The target is sulfite reductase from Thermodesulfobacteriota, possibly a single domain of it, with the sequence: METVEYMGKTFSVDEDGFIDDFNNYCPEWLQWVKTVEGIDEINDEHMKLVVVLRDYYAKNGIAPMVRILSKTTGFKLKHIYELFPSGPGKGACKMAALPKPTGCV

The starting binder is a nanobody (VHH), numbered sequentially along its chain: QVQLQESGGGLVQAGGSLRLSCAASEHISASYSLGWFRQAPGKEREFVAAINLAYGTTYYADSVKGRFTISRDNAKRTQYLQMSSLKPEDTAVYYCAAGRSFSPNGRNPRPDYWGQGTQVTVSS

Computed backbone of the complex, before any changes:
Amino acid sequence: METVEYMGKTFSVDEDGFIDDFNNYCPEWLQWVKTVEGIDEINDEHMKLVVVLRDYYAKNGIAPMVRILSKTTGFKLKHIYELFPSGPGKGACKMAALPKPTGCV
Amino acid sequence: QVQLQESGGGLVQAGGSLRLSCAASEHISASYSLGWFRQAPGKEREFVAAINLAYGTTYYADSVKGRFTISRDNAKRTQYLQMSSLKPEDTAVYYCAAGRSFSPNGRNPRPDYWGQGTQVTVSS
């Protein structure tokens, strides 16, 4: 586990930059991943993805399949990549503080 | 159904401090804000403070800005209201609330869940 310090907060991350605890989600983590992902401004569409991902994971213990994420948000996959250049797994799930996806996301 | 349980209320002298806690019985949607309202005898319930779960943004009524601080512990599903520099006019029953639609800017709050309330009494 590696350590990231950002805006006065310290995060433990794996080798791919995923936070070690779903419950450590906070505004500083959100802004850190914004920086890593290269997002200019986080908008309501980014946050809709983050909210859906967090609620789904809290209920099910796994990240949703991309098809489910797309259906729930109404966003086509192309639009999700426009919002998160690294895609739904490495981008959106990371920002939502989900663990690294084990399947295809 | 989500249940909210307040604790930490009591009697304190003016100028003193109290910390209120509100624990949720289960996960609350990340689309929600968590907050506090209060009601003094013979008055309408009024907004005190809120925190948006997804953005982490905090909001305060003007009457408590600089004196009260809201915070959140996600692992315990608990929010806290740290009250400092308390005044007799802060005396009220304090209610924890959760909902999508409550806002400090005059929007009518429609919290989905309410706690049962905890009494705060500030003596002069």

All structures and binding effects described here are computed estimates that await experimental confirmation.

The first mutant combines Ser31→Phe in the binder's CDR1 with Gly56→Tyr in CDR2, and it is predicted to bind far worse than the starting design, which remains the incumbent. Before the edits, Ser31 only grazes target Val51, and Gly56 makes similarly faint contact with target Pro27. Afterwards, the nanobody cannot be placed on the target with confidence. Aromatic rings may need more room than these small residues leave, but the loss cannot be assigned to either edit alone.

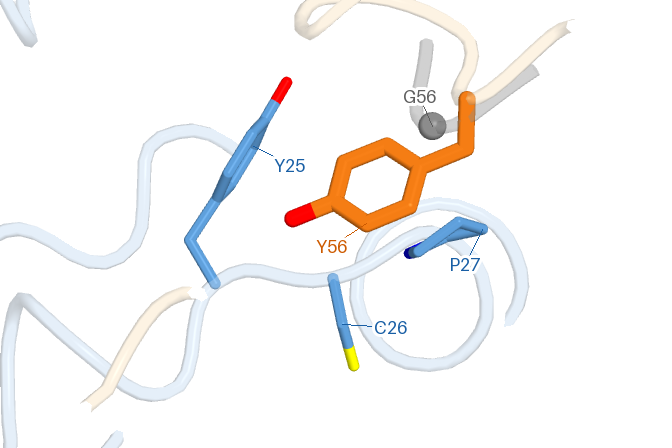
Gly56→Tyr is shown with the old residue in gray, the new side chain in orange, and target Tyr25, Cys26 and Pro27 in blue. Throughout, dashed lines are the polar contacts of just the one model drawn; the description keeps to bonds found in a majority of the models.

Leu34→Val, at the end of CDR1, is computed to be unfavorable. Leu34 has no persistent contact with the target, and the valine mutant has no reliable binding orientation, so the contacts do not explain the result. This position commonly faces the core of a nanobody, and a shorter, β-branched side chain might support the neighboring loop less well.

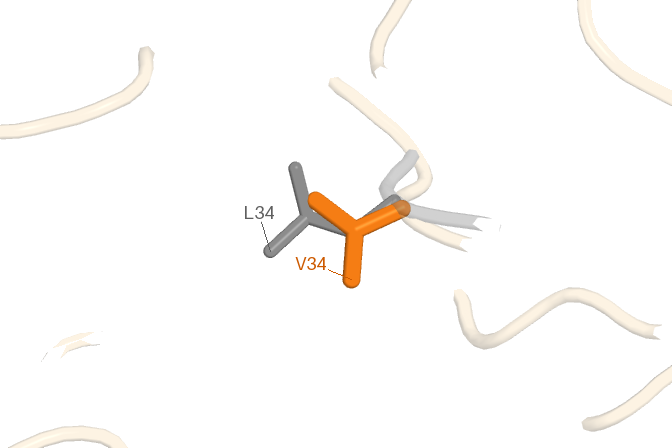
Leu34→Val is shown, with no target residue near enough to draw.

With Ser29→Arg in CDR1 and Ala54→Ser in CDR2, predicted binding is greatly reduced. In the incumbent, Ser29 hydrogen-bonds to target Asp55, and the backbone of Ala54 hydrogen-bonds to target Tyr25. The mutant yields no dependable model of the complex. Arginine could in principle form a salt bridge with aspartate, but it may be too long for a site that serine already reaches. The hydroxyl added at position 54 could also be responsible.

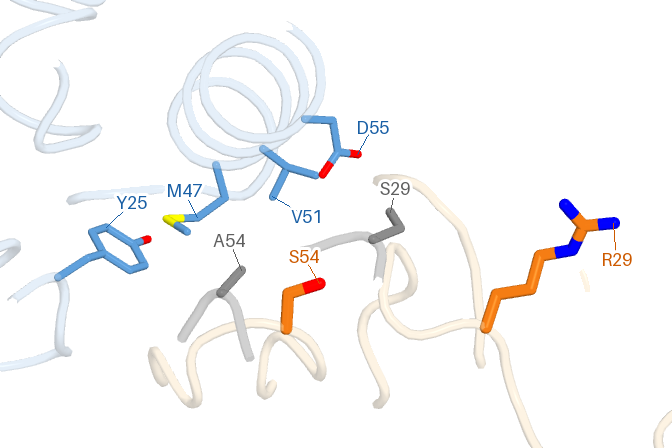
Ser29→Arg and Ala54→Ser appear with target Tyr25, Met47, Val51 and Asp55.

The CDR2 mutant Leu53→Ser is predicted to bind much worse. Leu53 only brushes target Tyr25, yet its replacement leaves the binder's placement uncertain. So light a contact hardly accounts for the size of the effect. The hydrophobic bulk of leucine may instead help to shape CDR2, where its neighbors Ala54 and Tyr55 engage the target directly.

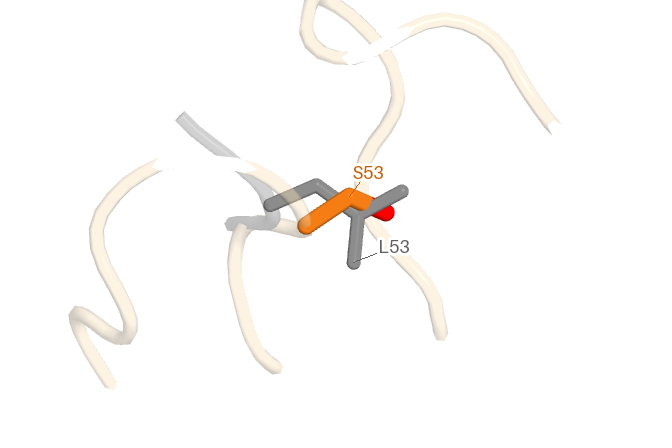
Leu53→Ser is superimposed on the incumbent's pose, with no target residue close enough to include.

Pairing Tyr55→Arg in CDR2 with Pro111→Ala in CDR3 is expected to reduce affinity sharply. Tyr55 hydrogen-bonds to target Asp44 and rests against target Met47, whereas Pro111 makes no lasting contact. No convincing complex emerges for the mutant, even though arginine offers a charge complementary to the aspartate. Loss of the tyrosine is the likelier cause, given its place in the interface, although this mutant does not separate the two edits.

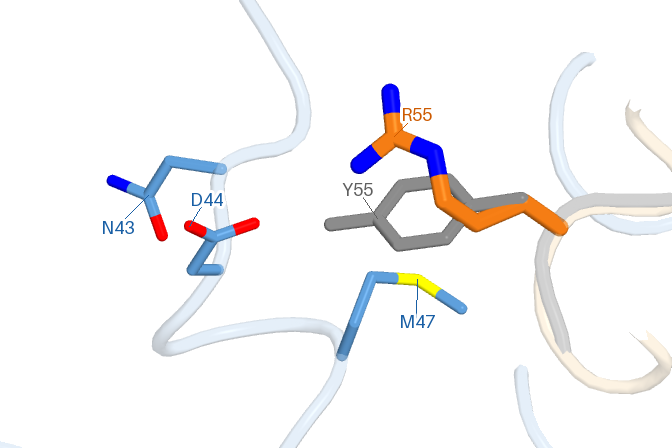
Tyr55→Arg is overlaid on the incumbent's pose beside target Asn43, Asp44 and Met47.

The single edit Tyr55→Leu is computed to be strongly unfavorable. Leucine remains hydrophobic, but it has neither the hydroxyl to bond with target Asp44 nor a flat ring to lay against target Met47, and the mutant has no well-defined bound arrangement. Methionine often associates favorably with aromatic rings, which suggests that hydrophobicity alone is insufficient here.

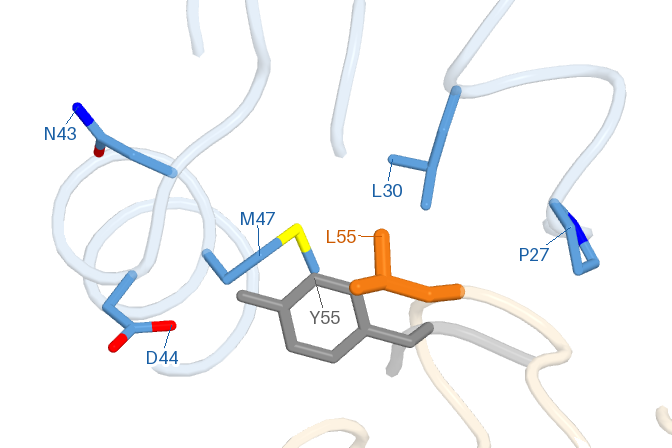
Tyr55→Leu is shown among target Pro27, Leu30, Asn43, Asp44 and Met47.

When CDR1 receives Ser31→Tyr, predicted binding is markedly reduced. The serine lies just within reach of target Val51, while the tyrosine mutant cannot be positioned reliably. This edit shows that an aromatic residue at position 31 can be damaging on its own. A plausible reading is that the loop runs too close to the target helix to admit a ring.

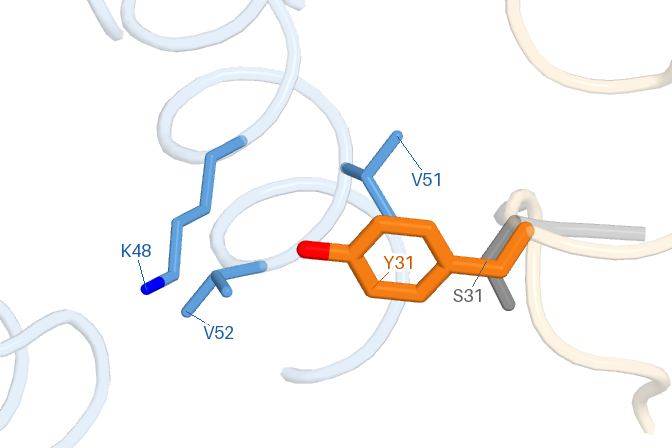
Ser31→Tyr is drawn with target Lys48, Val51 and Val52.

A mutant carrying the adjacent CDR2 edits Ala54→Val and Tyr55→Val is predicted to bind far worse. The original pair links two parts of the target, with the Ala54 backbone bonding to Tyr25 in a target loop and Tyr55 meeting Asp44 and Met47 in a target helix. With both valines present, the model settles on no trustworthy orientation. Consecutive β-branched residues may distort the turn, although removal of the tyrosine could be explanation enough.

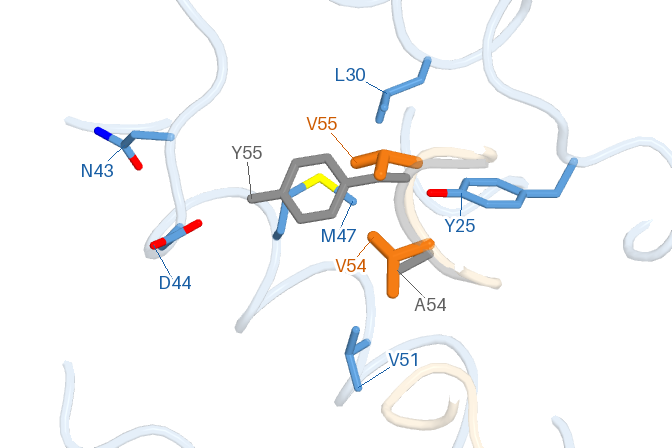
Ala54→Val and Tyr55→Val are laid onto the incumbent's pose, with target residues including Tyr25, Asp44 and Met47.

Gly56→Trp in CDR2 is expected to reduce affinity substantially. Glycine makes only a glancing contact with target Pro27, and tryptophan might seem able to enlarge it, but the resulting complex is too uncertain to interpret. The rigid indole may not fit against this target loop. Alternatively, CDR2 may depend on a backbone geometry that tryptophan adopts poorly.

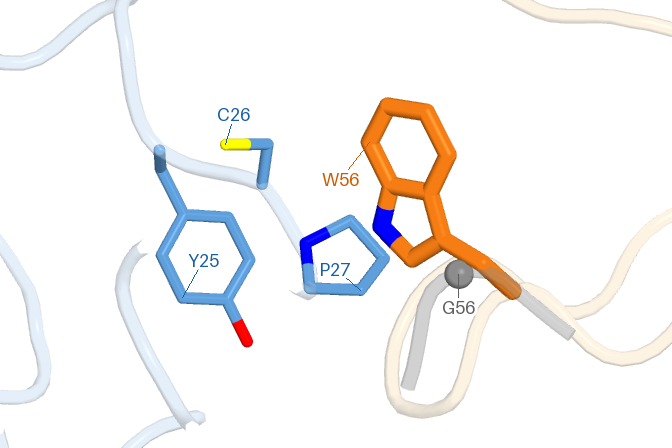
Gly56→Trp is shown next to target Tyr25, Cys26 and Pro27.

Pro104→Ser in CDR3 is computed to be favorable, and this mutant becomes the incumbent. Neither the proline nor the serine holds a steady contact with the target, so the gain has no direct explanation at the interface. Releasing proline's backbone constraint may let CDR3 take a more compatible conformation. Ser104 is carried forward.

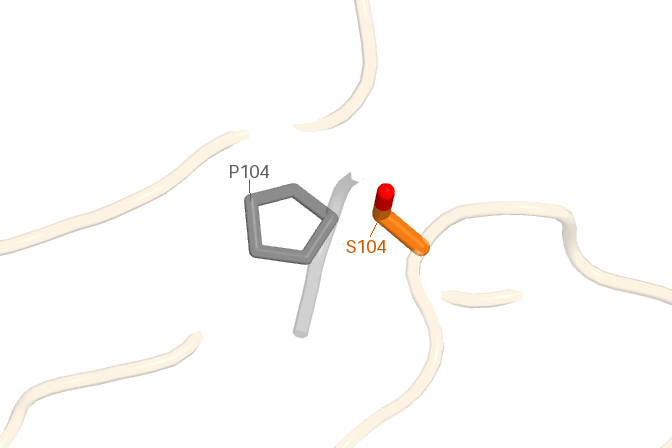
Pro104→Ser is shown, with no target residue within drawing distance.

On this background, Tyr55→Pro leaves predicted binding severely reduced. The edit removes the aromatic side chain that lies against target Met47, and no credible binding mode remains. Proline also restricts the backbone and lacks an amide hydrogen, so it may disturb the CDR2 turn in addition to giving up the ring's packing.

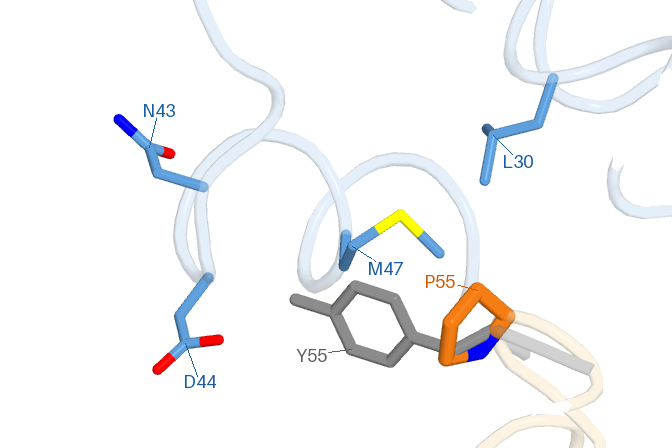
Tyr55→Pro is superimposed on the incumbent's pose near target Leu30, Asn43, Asp44 and Met47.

Gly56→Met in CDR2 is expected to enhance affinity, and it joins Ser104 in a new incumbent. Where glycine scarcely reaches target Pro27, methionine packs along target Tyr25, Cys26 and Pro27. The binder's framework residue Asn74 also gains a hydrogen bond to the backbone of target Asn23. Glycine is therefore not required at position 56. The contrast with tryptophan suggests that shape matters, since a slender, flexible hydrophobic chain can follow a loop surface that a broad ring may not fit.

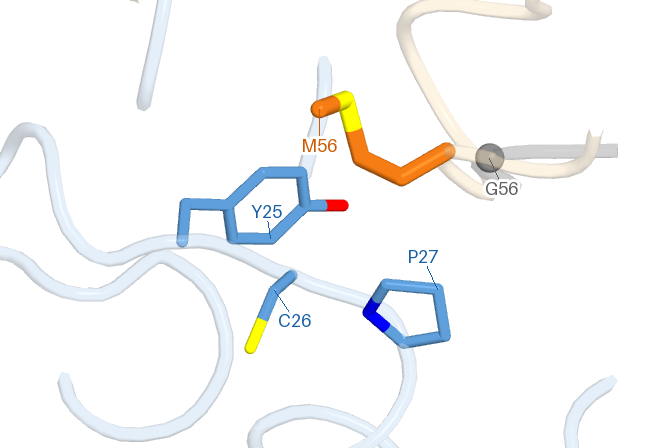
Gly56→Met appears alongside target Tyr25, Cys26 and Pro27.

The CDR1 mutant Ser29→Gly is predicted to bind much worse than this incumbent. The hydrogen bond from Ser29 to target Asp55 gives way to a marginal contact, and the bond between binder Asn74 and the backbone of target Asn23 also disappears. The serine hydroxyl thus appears to help seat the binder, with consequences beyond its own loop. A need for a short hydrogen-bond donor would also fit the earlier mutant containing Arg29.

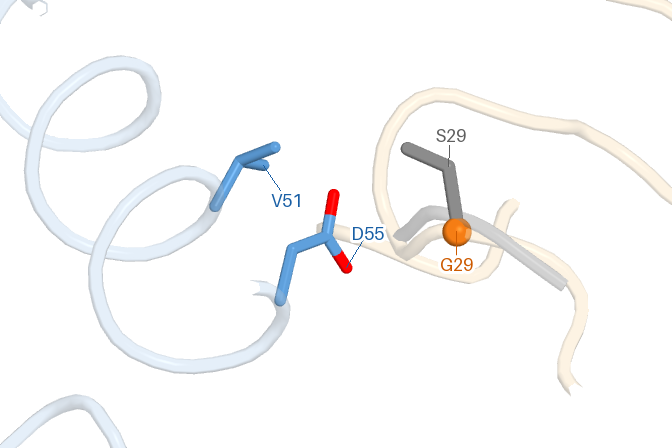
Ser29→Gly is drawn with target Val51 and Asp55.

With Ser101→Asp and Pro111→Ala together in CDR3, predicted binding is improved, and both edits pass into the incumbent. Neither position contacts the target consistently before or after the change, leaving the gain unexplained by contacts. Altered loop flexibility or the added negative charge might contribute, but neither edit can be credited alone. Pro111→Ala also occurs in the unfavorable mutant containing Arg55, which illustrates how little a paired result may reveal about one of its edits.

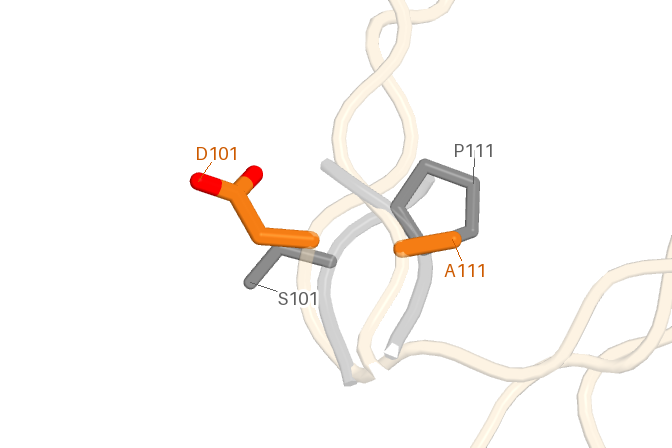
Ser101→Asp and Pro111→Ala are shown, with no target residue close enough to appear.

Ser31→Thr in CDR1 is computed to be unfavorable and is not retained. Threonine, like serine, only skims target Val51, so the contacts offer no clear cause. It keeps the hydroxyl while adding a methyl branch. Together with the larger penalty for tyrosine, this suggests that position 31 tolerates added bulk poorly.

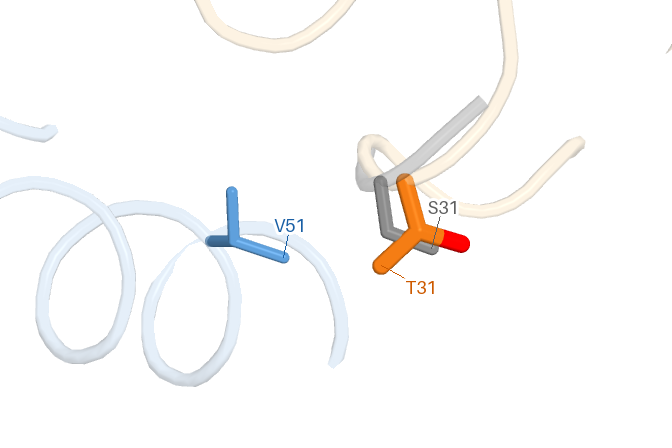
Ser31→Thr is shown beside target Val51.

Introduced on its own, Tyr55→Val is expected to reduce affinity greatly. In the current incumbent, Tyr55 packs against target Met47 but no longer shows a hydrogen bond to target Asp44. Valine keeps contact with target Met47 and also meets target Leu30, so touching more residues does not ensure a better prediction. Every replacement tried here removes the aromatic ring, and its shape and surface probably matter more than the hydrogen bond.

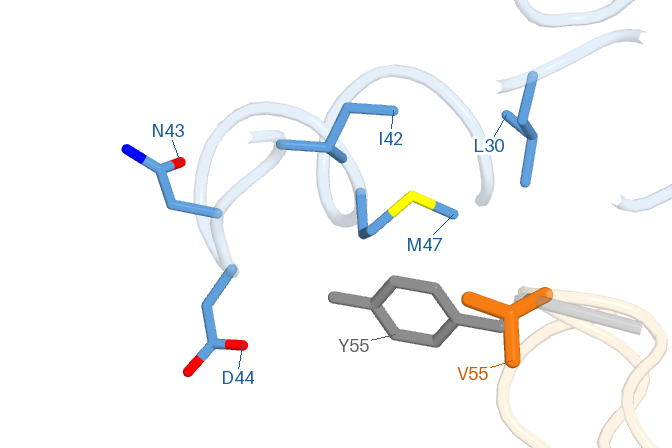
Tyr55→Val is drawn among target Leu30, Ile42, Asn43, Asp44 and Met47.

For Met56→Pro in CDR2, predicted binding is heavily reduced, and the incumbent stands. Methionine spans target Tyr25, Cys26 and Pro27, whereas the proline mutant has no secure placement. Although proline is nonpolar, its side chain closes back onto the backbone, so it probably lacks the necessary reach and may also strain the turn.

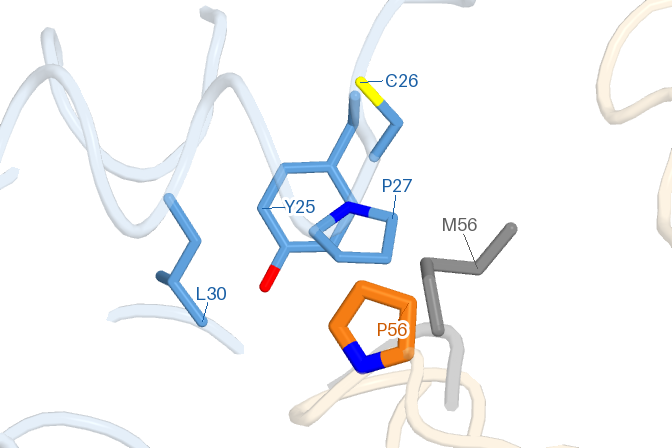
Met56→Pro is shown with target Tyr25, Cys26, Pro27 and Leu30.

The best design overall carries Gly56→Met, Ser101→Asp, Pro104→Ser and Pro111→Ala. It is predicted to bind far better than the starting nanobody, with an interface modelled at moderate confidence.

Its sequence is: QVQLQESGGGLVQAGGSLRLSCAASEHISASYSLGWFRQAPGKEREFVAAINLAYMTTYYADSVKGRFTISRDNAKRTQYLQMSSLKPEDTAVYYCAAGRDFSSNGRNPRADYWGQGTQVTVSS

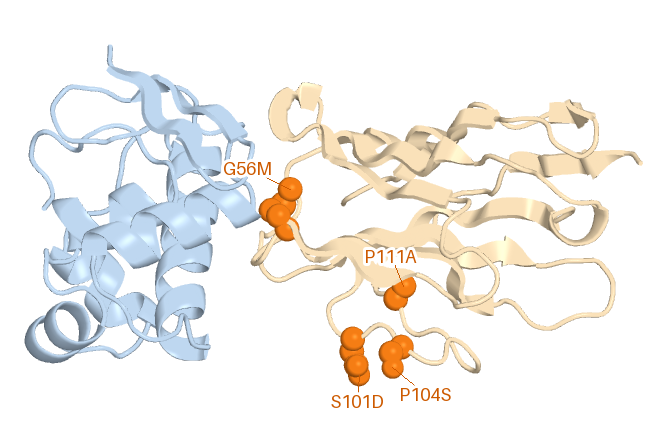
The whole final complex is shown with the target in pale blue, the binder in pale orange, and the side chains that differ from the start as orange spheres.

The predictions favor a binder that engages both the target's helical surface from Met47 to Ala58 and its segment from Asn23 to Pro27. In CDR1, His27, Ser29 and the backbone of Ala30 hydrogen-bond to target Asp55, while His27 lies against target Ala58 and Ala30 against target Val51. In CDR2, Tyr55 covers target Met47, the Ala54 backbone bonds to target Tyr25, and Met56 extends along target Tyr25 to Pro27. Framework residues Asn74 and Ala75 complete the interface at target Asn23. Binder positions 27, 30, 74 and 75 are never varied, so their importance rests on modelled contacts alone.

The favored side chains are a short hydrogen-bond donor at binder position 29, a small serine at 31, an aromatic tyrosine at 55 and a flexible hydrophobic chain at 56, with the leucines at 34 and 53 preserved. The predictions argue against removing the hydroxyl at 29, enlarging 31, giving up the ring at 55, or placing a bulky aromatic residue or proline at 56. They also favor Ser104 and the Asp101 and Ala111 pair in CDR3, apparently through indirect effects.